Q: How can a binder cover exposed hydrophobic side chains while also satisfying the polar groups among them? That is the problem at this mostly helical site on a tail assembly chaperone, where leucine, isoleucine and phenylalanine lie beside asparagine, serine and arginine.

The target is: MSPVRAIDKLKQAFNVEERSSYSVFKGDELILKIFWSPLTIADRDTINSTLIAMNKGQDEGSLDFALQVIVTKAEDETGTKMFTSGDLPALRREIPLAVLLDIMTKMQGVGEEESPDAVKS

The starting minibinder, of 71 residues, is: SALEELKEAVEELRELVKSGSRLAKLFKRYFDFIVRWIEEGLQNPSYTEEVYEAQVKLARQAAKEVREADN

Co-folded model of the target and the binder:
Amino acid sequence: MSPVRAIDKLKQAFNVEERSSYSVFKGDELILKIFWSPLTIADRDTINSTLIAMNKGQDEGSLDFALQVIVTKAEDETGTKMFTSGDLPALRREIPLAVLLDIMTKMQGVGEEESPDAVKS
Amino acid sequence: SALEELKEAVEELRELVKSGSRLAKLFKRYFDFIVRWIEEGLQNPSYTEEVYEAQVKLARQAAKEVREADN
Repeated sequence: MSPVRAIDKLKQAFNVEERSSYSVFKGDELILKIFWSPLTIADRDTINSTLIAMNKGQDEGSLDFALQVIVTKAEDETGTKMFTSGDLPALRREIPLAVLLDIMTKMQGVGEEESPDAVKS
Repeated sequence: SALEELKEAVEELRELVKSGSRLAKLFKRYFDFIVRWIEEGLQNPSYTEEVYEAQVKLARQAAKEVREADN
């Protein structure tokens, strides 16, 4: 890559290089390794648009908001989205709630200070 | 307004999550995320009335779920 543009430097630092990740295990078996980049303006716009659409639809629980965050943000190692909106019924009906909530809270950093293995004061 | 209603709804949700004695720790993390999502959005002057209304509905639905979990 001979010329390095400012936008390319930003993308390399924040969207491709050193993305956050979380590994989901069942016992010793790695089930899924989830990657995500920092929340962008486009990500927030996408999720807010989904909330507006949900208001026009059914009496959905707040868990559907969490599933939309996961579908919008979760990627594989190459940066390809892991899920589509077509996966929502299976995520909602077939995946244990605790697993979904653990993934979502790890992706948004909520409760990082309460990591099970973190040193506590 | 929808903005003022959102501020009331998110504050109510915050207090319910904080006081929910029967909520599992994982559920508290999830509801705390909803609170933070809404509060961070309040810092965005570009949000439309429709966005605020959608977030009010989210906050109120979450509050209902917290109350049901505590029973």

How do they meet?

A: All structures and binding outcomes here come from computational prediction, with nothing measured. On the binder's second helix, Phe33, Ile34 and Trp37 gather around target Phe65, while Tyr30 reaches target Ser62. The third helix runs past target Asn48, Ile52, Asn55 and Ser62. Each variant is compared with the parent sequence, meaning the best design so far.

Q: What does p.Asp32Trp + p.Trp37Asp do?

A: It ranks far worse, with no reliable bound arrangement. In the parent sequence, Asp32 has no lasting contact, whereas Trp37 rests against target Leu39, Arg44, Ile47 and Phe65. A small, charged aspartate probably cannot cover that largely greasy patch, though the two mutations are not separated.

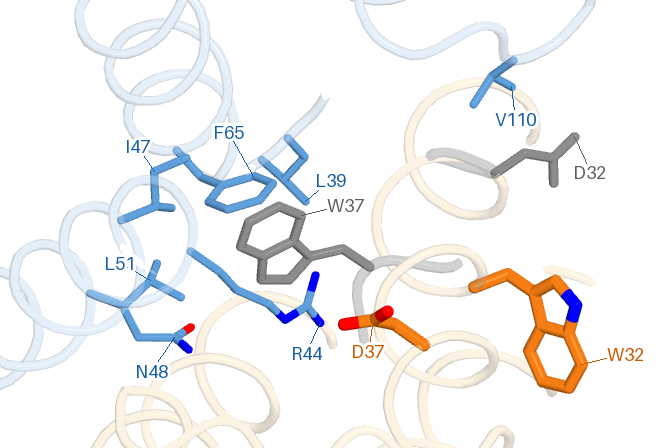
Mutations p.Asp32Trp + p.Trp37Asp are overlaid on the earlier pose, with old side chains gray, new ones orange and target residues, including Arg44 and Phe65, blue. Each close-up shows one of several predicted models, with close polar atoms joined by dashes; the text counts only contacts that most of the models share.

Q: How about p.Arg29Asn + p.Glu65Lys?

A: The pair is predicted to bind worse, and its placement is uncertain. Binder Arg29 originally touches target Thr105, near the like charge of Lys106, and binder Glu65 hydrogen bonds to target Ser62. Lysine cannot accept hydrogen bonds as glutamate does, but either mutation could be responsible.

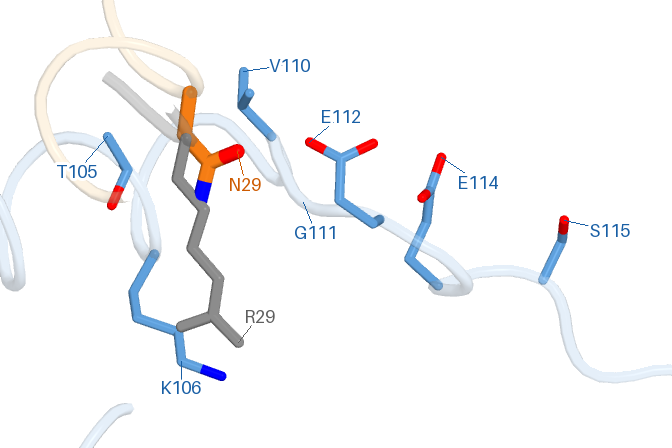
Mutation p.Arg29Asn is shown near target Thr105, Lys106 and Glu112.

Q: And p.Phe27Val + p.Val51Ser?

A: This ranks worse and yields no dependable pose. In the parent sequence, Phe27 lies against target Leu97 and Leu101, and Val51 against target Asn48. Both replacements remove nonpolar bulk, so poorer packing on either helix is plausible.

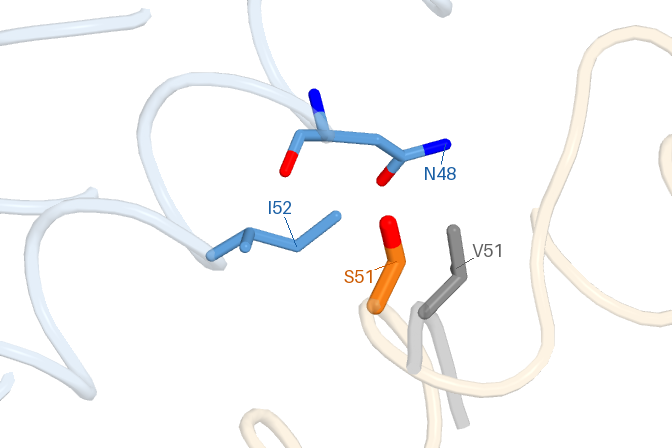
Mutation p.Val51Ser is overlaid on the earlier pose beside target Asn48 and Ile52.

Q: What happens with p.Tyr30Phe?

A: Predicted binding is worse, and the binder cannot be placed confidently. Its Tyr30 hydrogen bonds to target Ser62 and to the backbone of Ser62 and Leu63, while touching Ala66, Leu101 and Met104. Phenylalanine keeps the ring without the hydroxyl, which suggests that this spot needs a polar group.

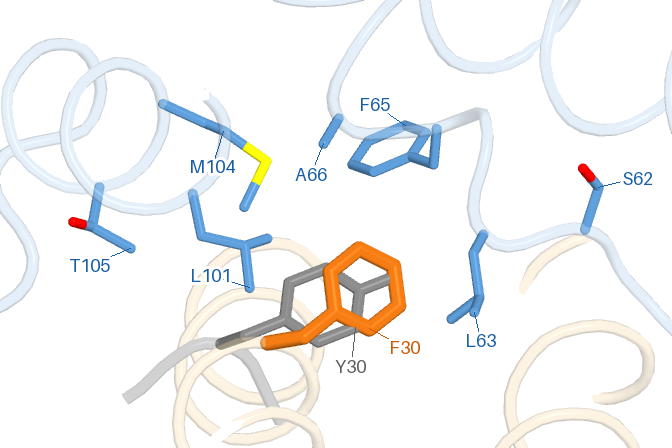
Mutation p.Tyr30Phe appears among target Ser62, Leu63, Ala66 and Met104.

Q: What about p.Phe31Tyr + p.Trp37Tyr?

A: It ranks better and becomes the parent sequence. Binder residue 31 only grazes target Ser62, before and after. Tyr37 keeps the tryptophan's packing partners and its backbone hydrogen bond to target Arg44, and adds a hydrogen bond to target Asn48. Meanwhile, binder Tyr47 loses its bond to Arg44. This pair alone cannot show which mutation helps.

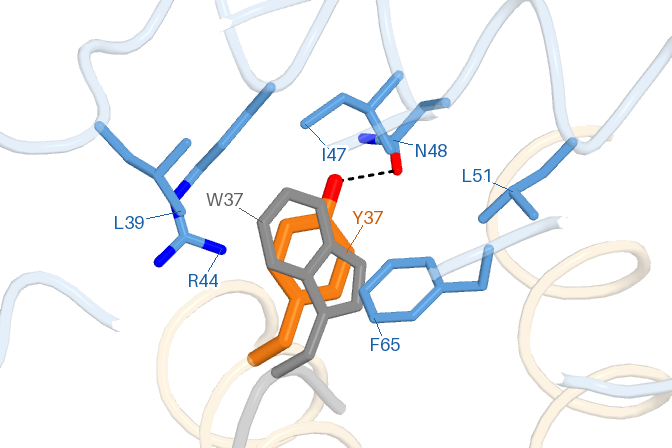
Mutation p.Trp37Tyr faces target Leu39, Arg44, Ile47, Asn48 and Phe65.

Q: What does the reversion p.Tyr37Trp show, with Tyr31 retained?

A: It is predicted to bind worse, so tyrosine at binder position 37 has an advantage of its own. However, tryptophan now makes the same contacts, including the bond to target Asn48, so these do not explain the difference. The smaller ring may simply fit more comfortably.

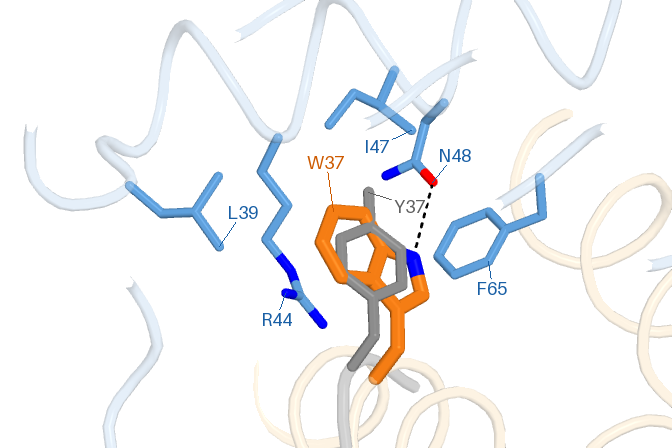
Mutation p.Tyr37Trp is drawn with target Arg44, Ile47, Asn48 and Phe65.

Q: How does p.Lys18Arg, in the first helix, fare?

A: The ranking is essentially unchanged, and Lys18 stays. The swap preserves positive charge, and neither side chain steadily touches the target.

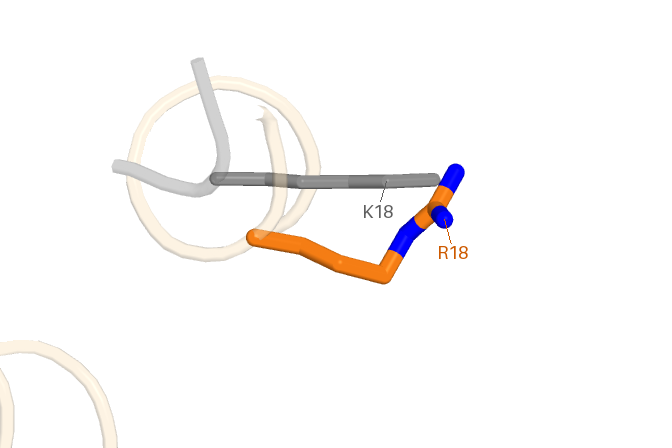
Mutation p.Lys18Arg is shown with no target residue close enough to draw.

Q: And p.Val51Met + p.Gln61His, in the third helix?

A: Together they rank worse. Binder residue 51 shifts from target Asn48 to Ile52, while His61 stays against target Gly61 and gains a hydrogen bond to Asp59. Elsewhere, binder Leu26 loses target Leu101, and binder Tyr37 loses target Ile47. The new contacts may come at the expense of existing packing, though neither mutation can be singled out.

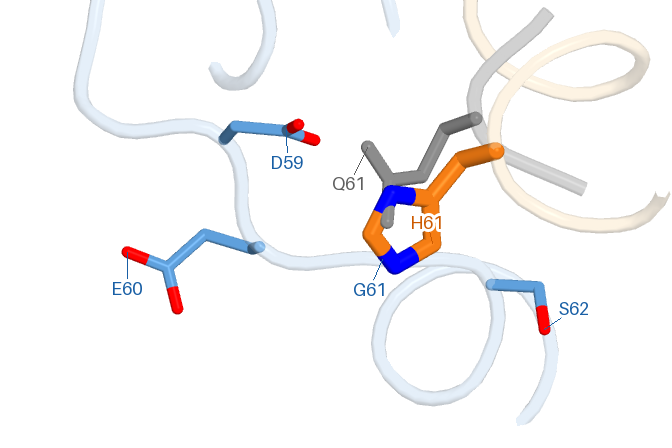
Mutation p.Gln61His sits beside target Asp59, Glu60, Gly61 and Ser62.

Q: What comes of p.Tyr37Ala?

A: This variant is predicted to bind far worse, and no trustworthy complex emerges. Alanine removes the ring that covers target Leu39, Arg44, Ile47 and Phe65, along with the hydroxyl available to Asn48. That points to binder position 37 as an anchor.

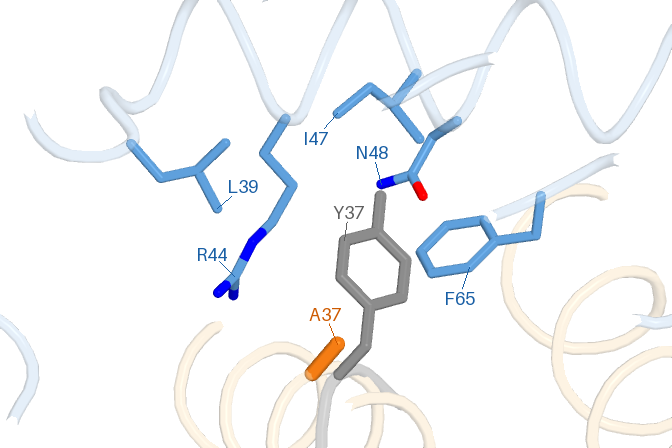
Mutation p.Tyr37Ala is seen against target Leu39, Arg44, Ile47 and Phe65.

Q: What about p.Ser21Glu, in a binder loop?

A: It ranks about level with the parent sequence and is not kept. Neither residue has a stable target partner. Binder Arg29 picks up a contact with target Val110, to no evident benefit.

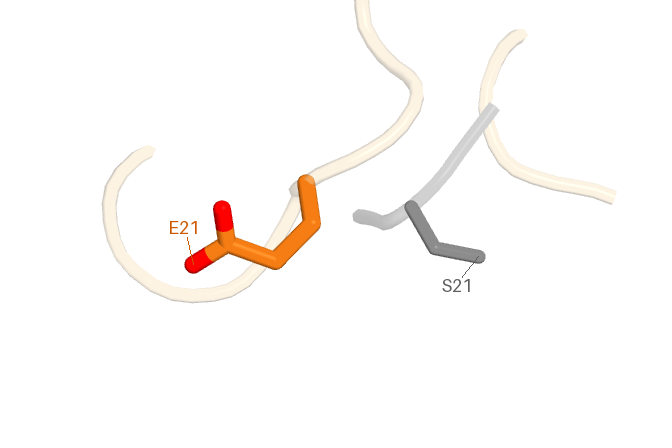
Mutation p.Ser21Glu appears with no target residue within drawing range.

Q: How does p.Tyr37Glu + p.Leu58Tyr compare?

A: It ranks far worse, leaving the binding geometry unresolved. Glutamate replaces the binder's aromatic anchor with a charge, and tyrosine may crowd the place where binder Leu58 meets target Ser62 and Phe65. Given the alanine result, losing the ring at 37 could suffice, so the effect of Tyr58 remains unknown.

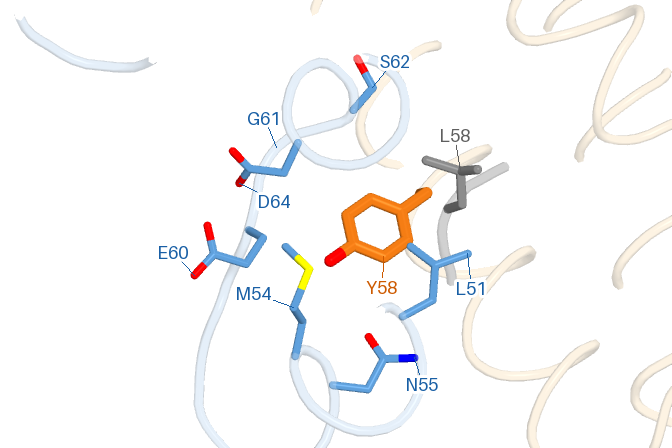
Mutation p.Leu58Tyr is shown near target Leu51, Asn55 and Ser62.

Q: And p.Gln61Arg?

A: Predicted binding is much the same, so Gln61 remains. Both side chains lean on Gly61 in a target loop, and the added charge finds no steady partner.

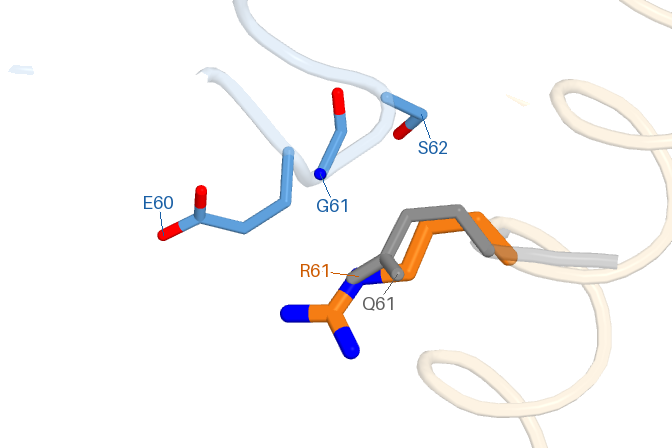
Mutation p.Gln61Arg lies alongside target Glu60, Gly61 and Ser62.

Q: What does p.Tyr30His do?

A: It is predicted to bind far better, and His30 joins Tyr31 and Tyr37 in the parent sequence. Histidine keeps a hydrogen bond to target Ser62 and nestles against Ser62 and Leu63. It gives up tyrosine's bonds to the target backbone and its contacts with Ala66, Leu101 and Met104. Binder Leu26 and Phe33 also lose target Leu101 and Met104, respectively. These losses do not account for such a gain. One inference, consistent with the phenylalanine result, is that a compact ring able to hydrogen bond suits the space beside Ser62.

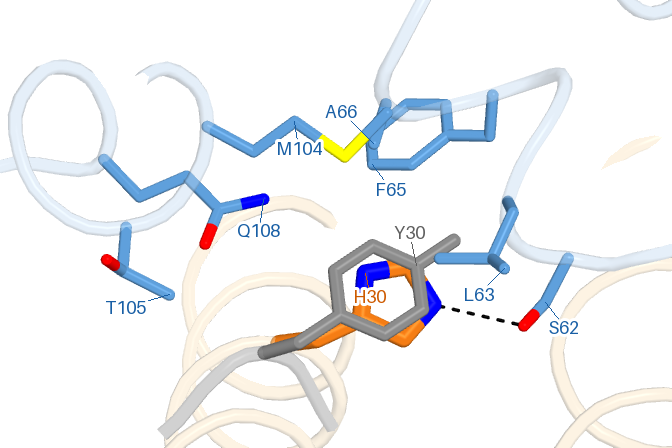
Mutation p.Tyr30His is drawn with target Ser62, Leu63, Phe65 and Met104.

Q: How about p.Ile34Val?

A: The ranking holds steady, and Ile34 is retained. Valine is one carbon smaller but still reaches target Phe65, so that carbon seems dispensable.

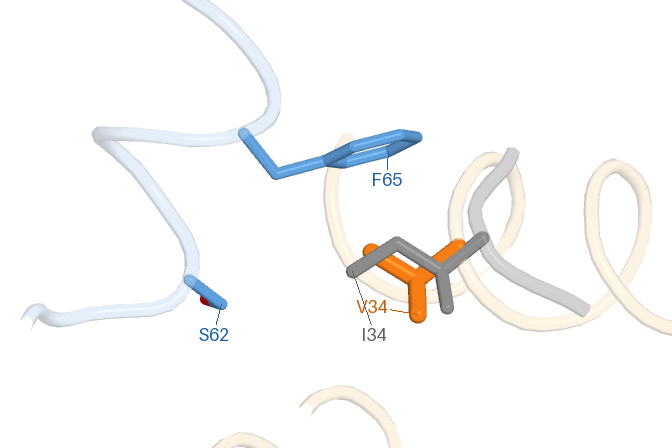
Mutation p.Ile34Val appears next to target Ser62 and Phe65.

Q: What follows from p.Gln55Asn?

A: There is no clear change in predicted binding, and the parent sequence stands. The shorter amide still hydrogen bonds to target Asn48, which may explain the tolerance, although binder Leu58 loses touch with target Leu51.

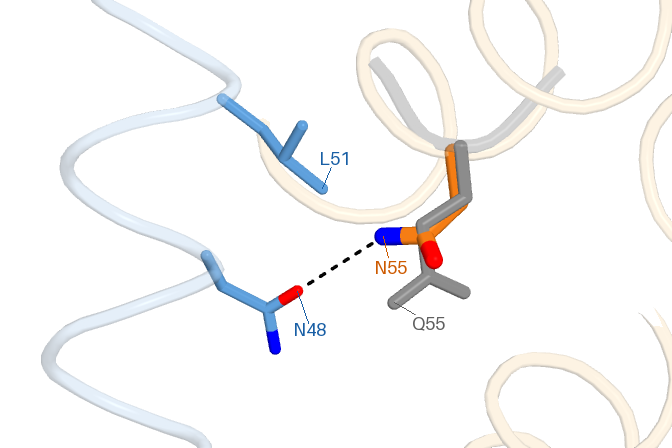
Mutation p.Gln55Asn faces target Asn48 and Leu51.

Q: What about p.Glu65Lys by itself?

A: That ranks far worse. Binder Glu65 sits against target Ser62 and hydrogen bonds to both its side chain and its backbone, whereas lysine makes no lasting contact. A carboxylate can accept bonds from a hydroxyl and a backbone NH, so losing that role is the likely cause. A new contact between binder Phe33 and target Val110 does not compensate.

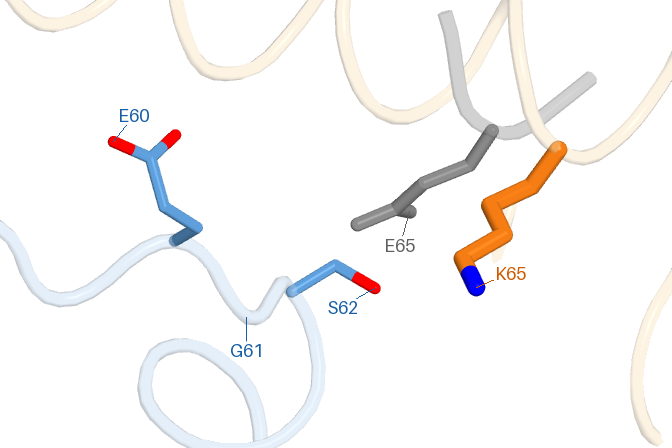
Mutation p.Glu65Lys is shown beside target Glu60, Gly61 and Ser62.

Q: And p.Leu58Ile?

A: The variant is predicted to bind worse. Binder Leu58 spans target Leu51, Ser62 and Phe65, but isoleucine reaches only Leu51. The two are isomers, so shape probably matters here, with branching nearer the backbone putting the bulk in a less useful place.

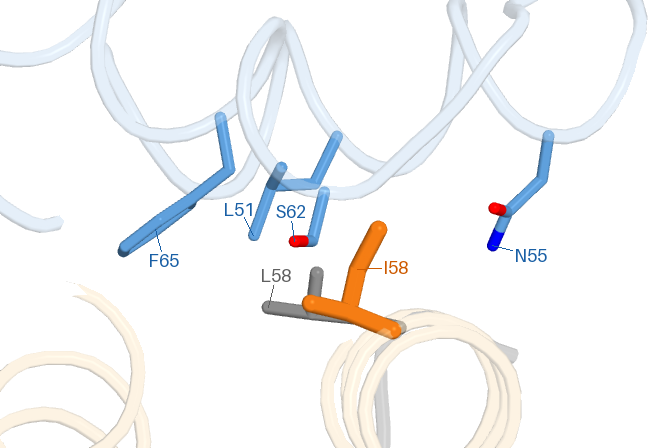
Mutation p.Leu58Ile sits among target Leu51, Asn55, Ser62 and Phe65.

Q: How does p.Leu26Arg + p.Arg29Asp turn out?

A: It ranks about the same and is not carried forward. Binder residue 26 loses its contact with target Thr105, while residue 29 trades a salt bridge to target Glu112 for contact with Thr105. These interactions may contribute little, or the two mutations may offset each other.

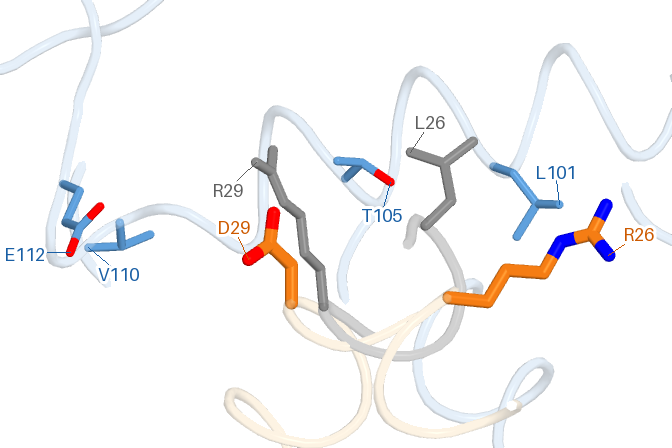
Mutations p.Leu26Arg + p.Arg29Asp appear near target Leu101, Thr105, Val110 and Glu112.

Q: Which design ranks best overall?

A: The one carrying p.Tyr30His + p.Phe31Tyr + p.Trp37Tyr. It is predicted to bind far better than the starting design, with a confidently modelled interface.

Its sequence is: SALEELKEAVEELRELVKSGSRLAKLFKRHYDFIVRYIEEGLQNPSYTEEVYEAQVKLARQAAKEVREADN

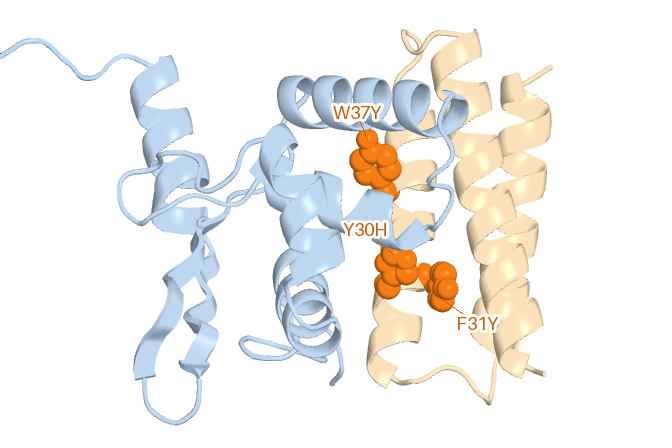
The whole final complex shows the target in pale blue and the binder in pale orange, with side chains that differ from the start as orange spheres.

Q: So what does this target want from a binder?

A: The predictions favor hydrophobic cover for target Phe65, flanked by hydrogen bond partners for target Asn48 and Ser62. Binder position 37 calls for an aromatic ring, with tyrosine ahead of tryptophan. Binder Phe33, Ile34 and Leu58 complete the cover, with valine tolerated at 34 and leucine preferred to isoleucine at 58. Facing target Ser62, the favored binder residues are histidine at 30 and glutamate at 65, while either glutamine or asparagine at 55 serves target Asn48.

The single mutations at binder positions 18, 21 and 61 make little predicted difference. What the predictions argue against is replacing the ring at 37 with a small or acidic side chain, leaving the ring at 30 without a polar group, or reversing the charge at 65.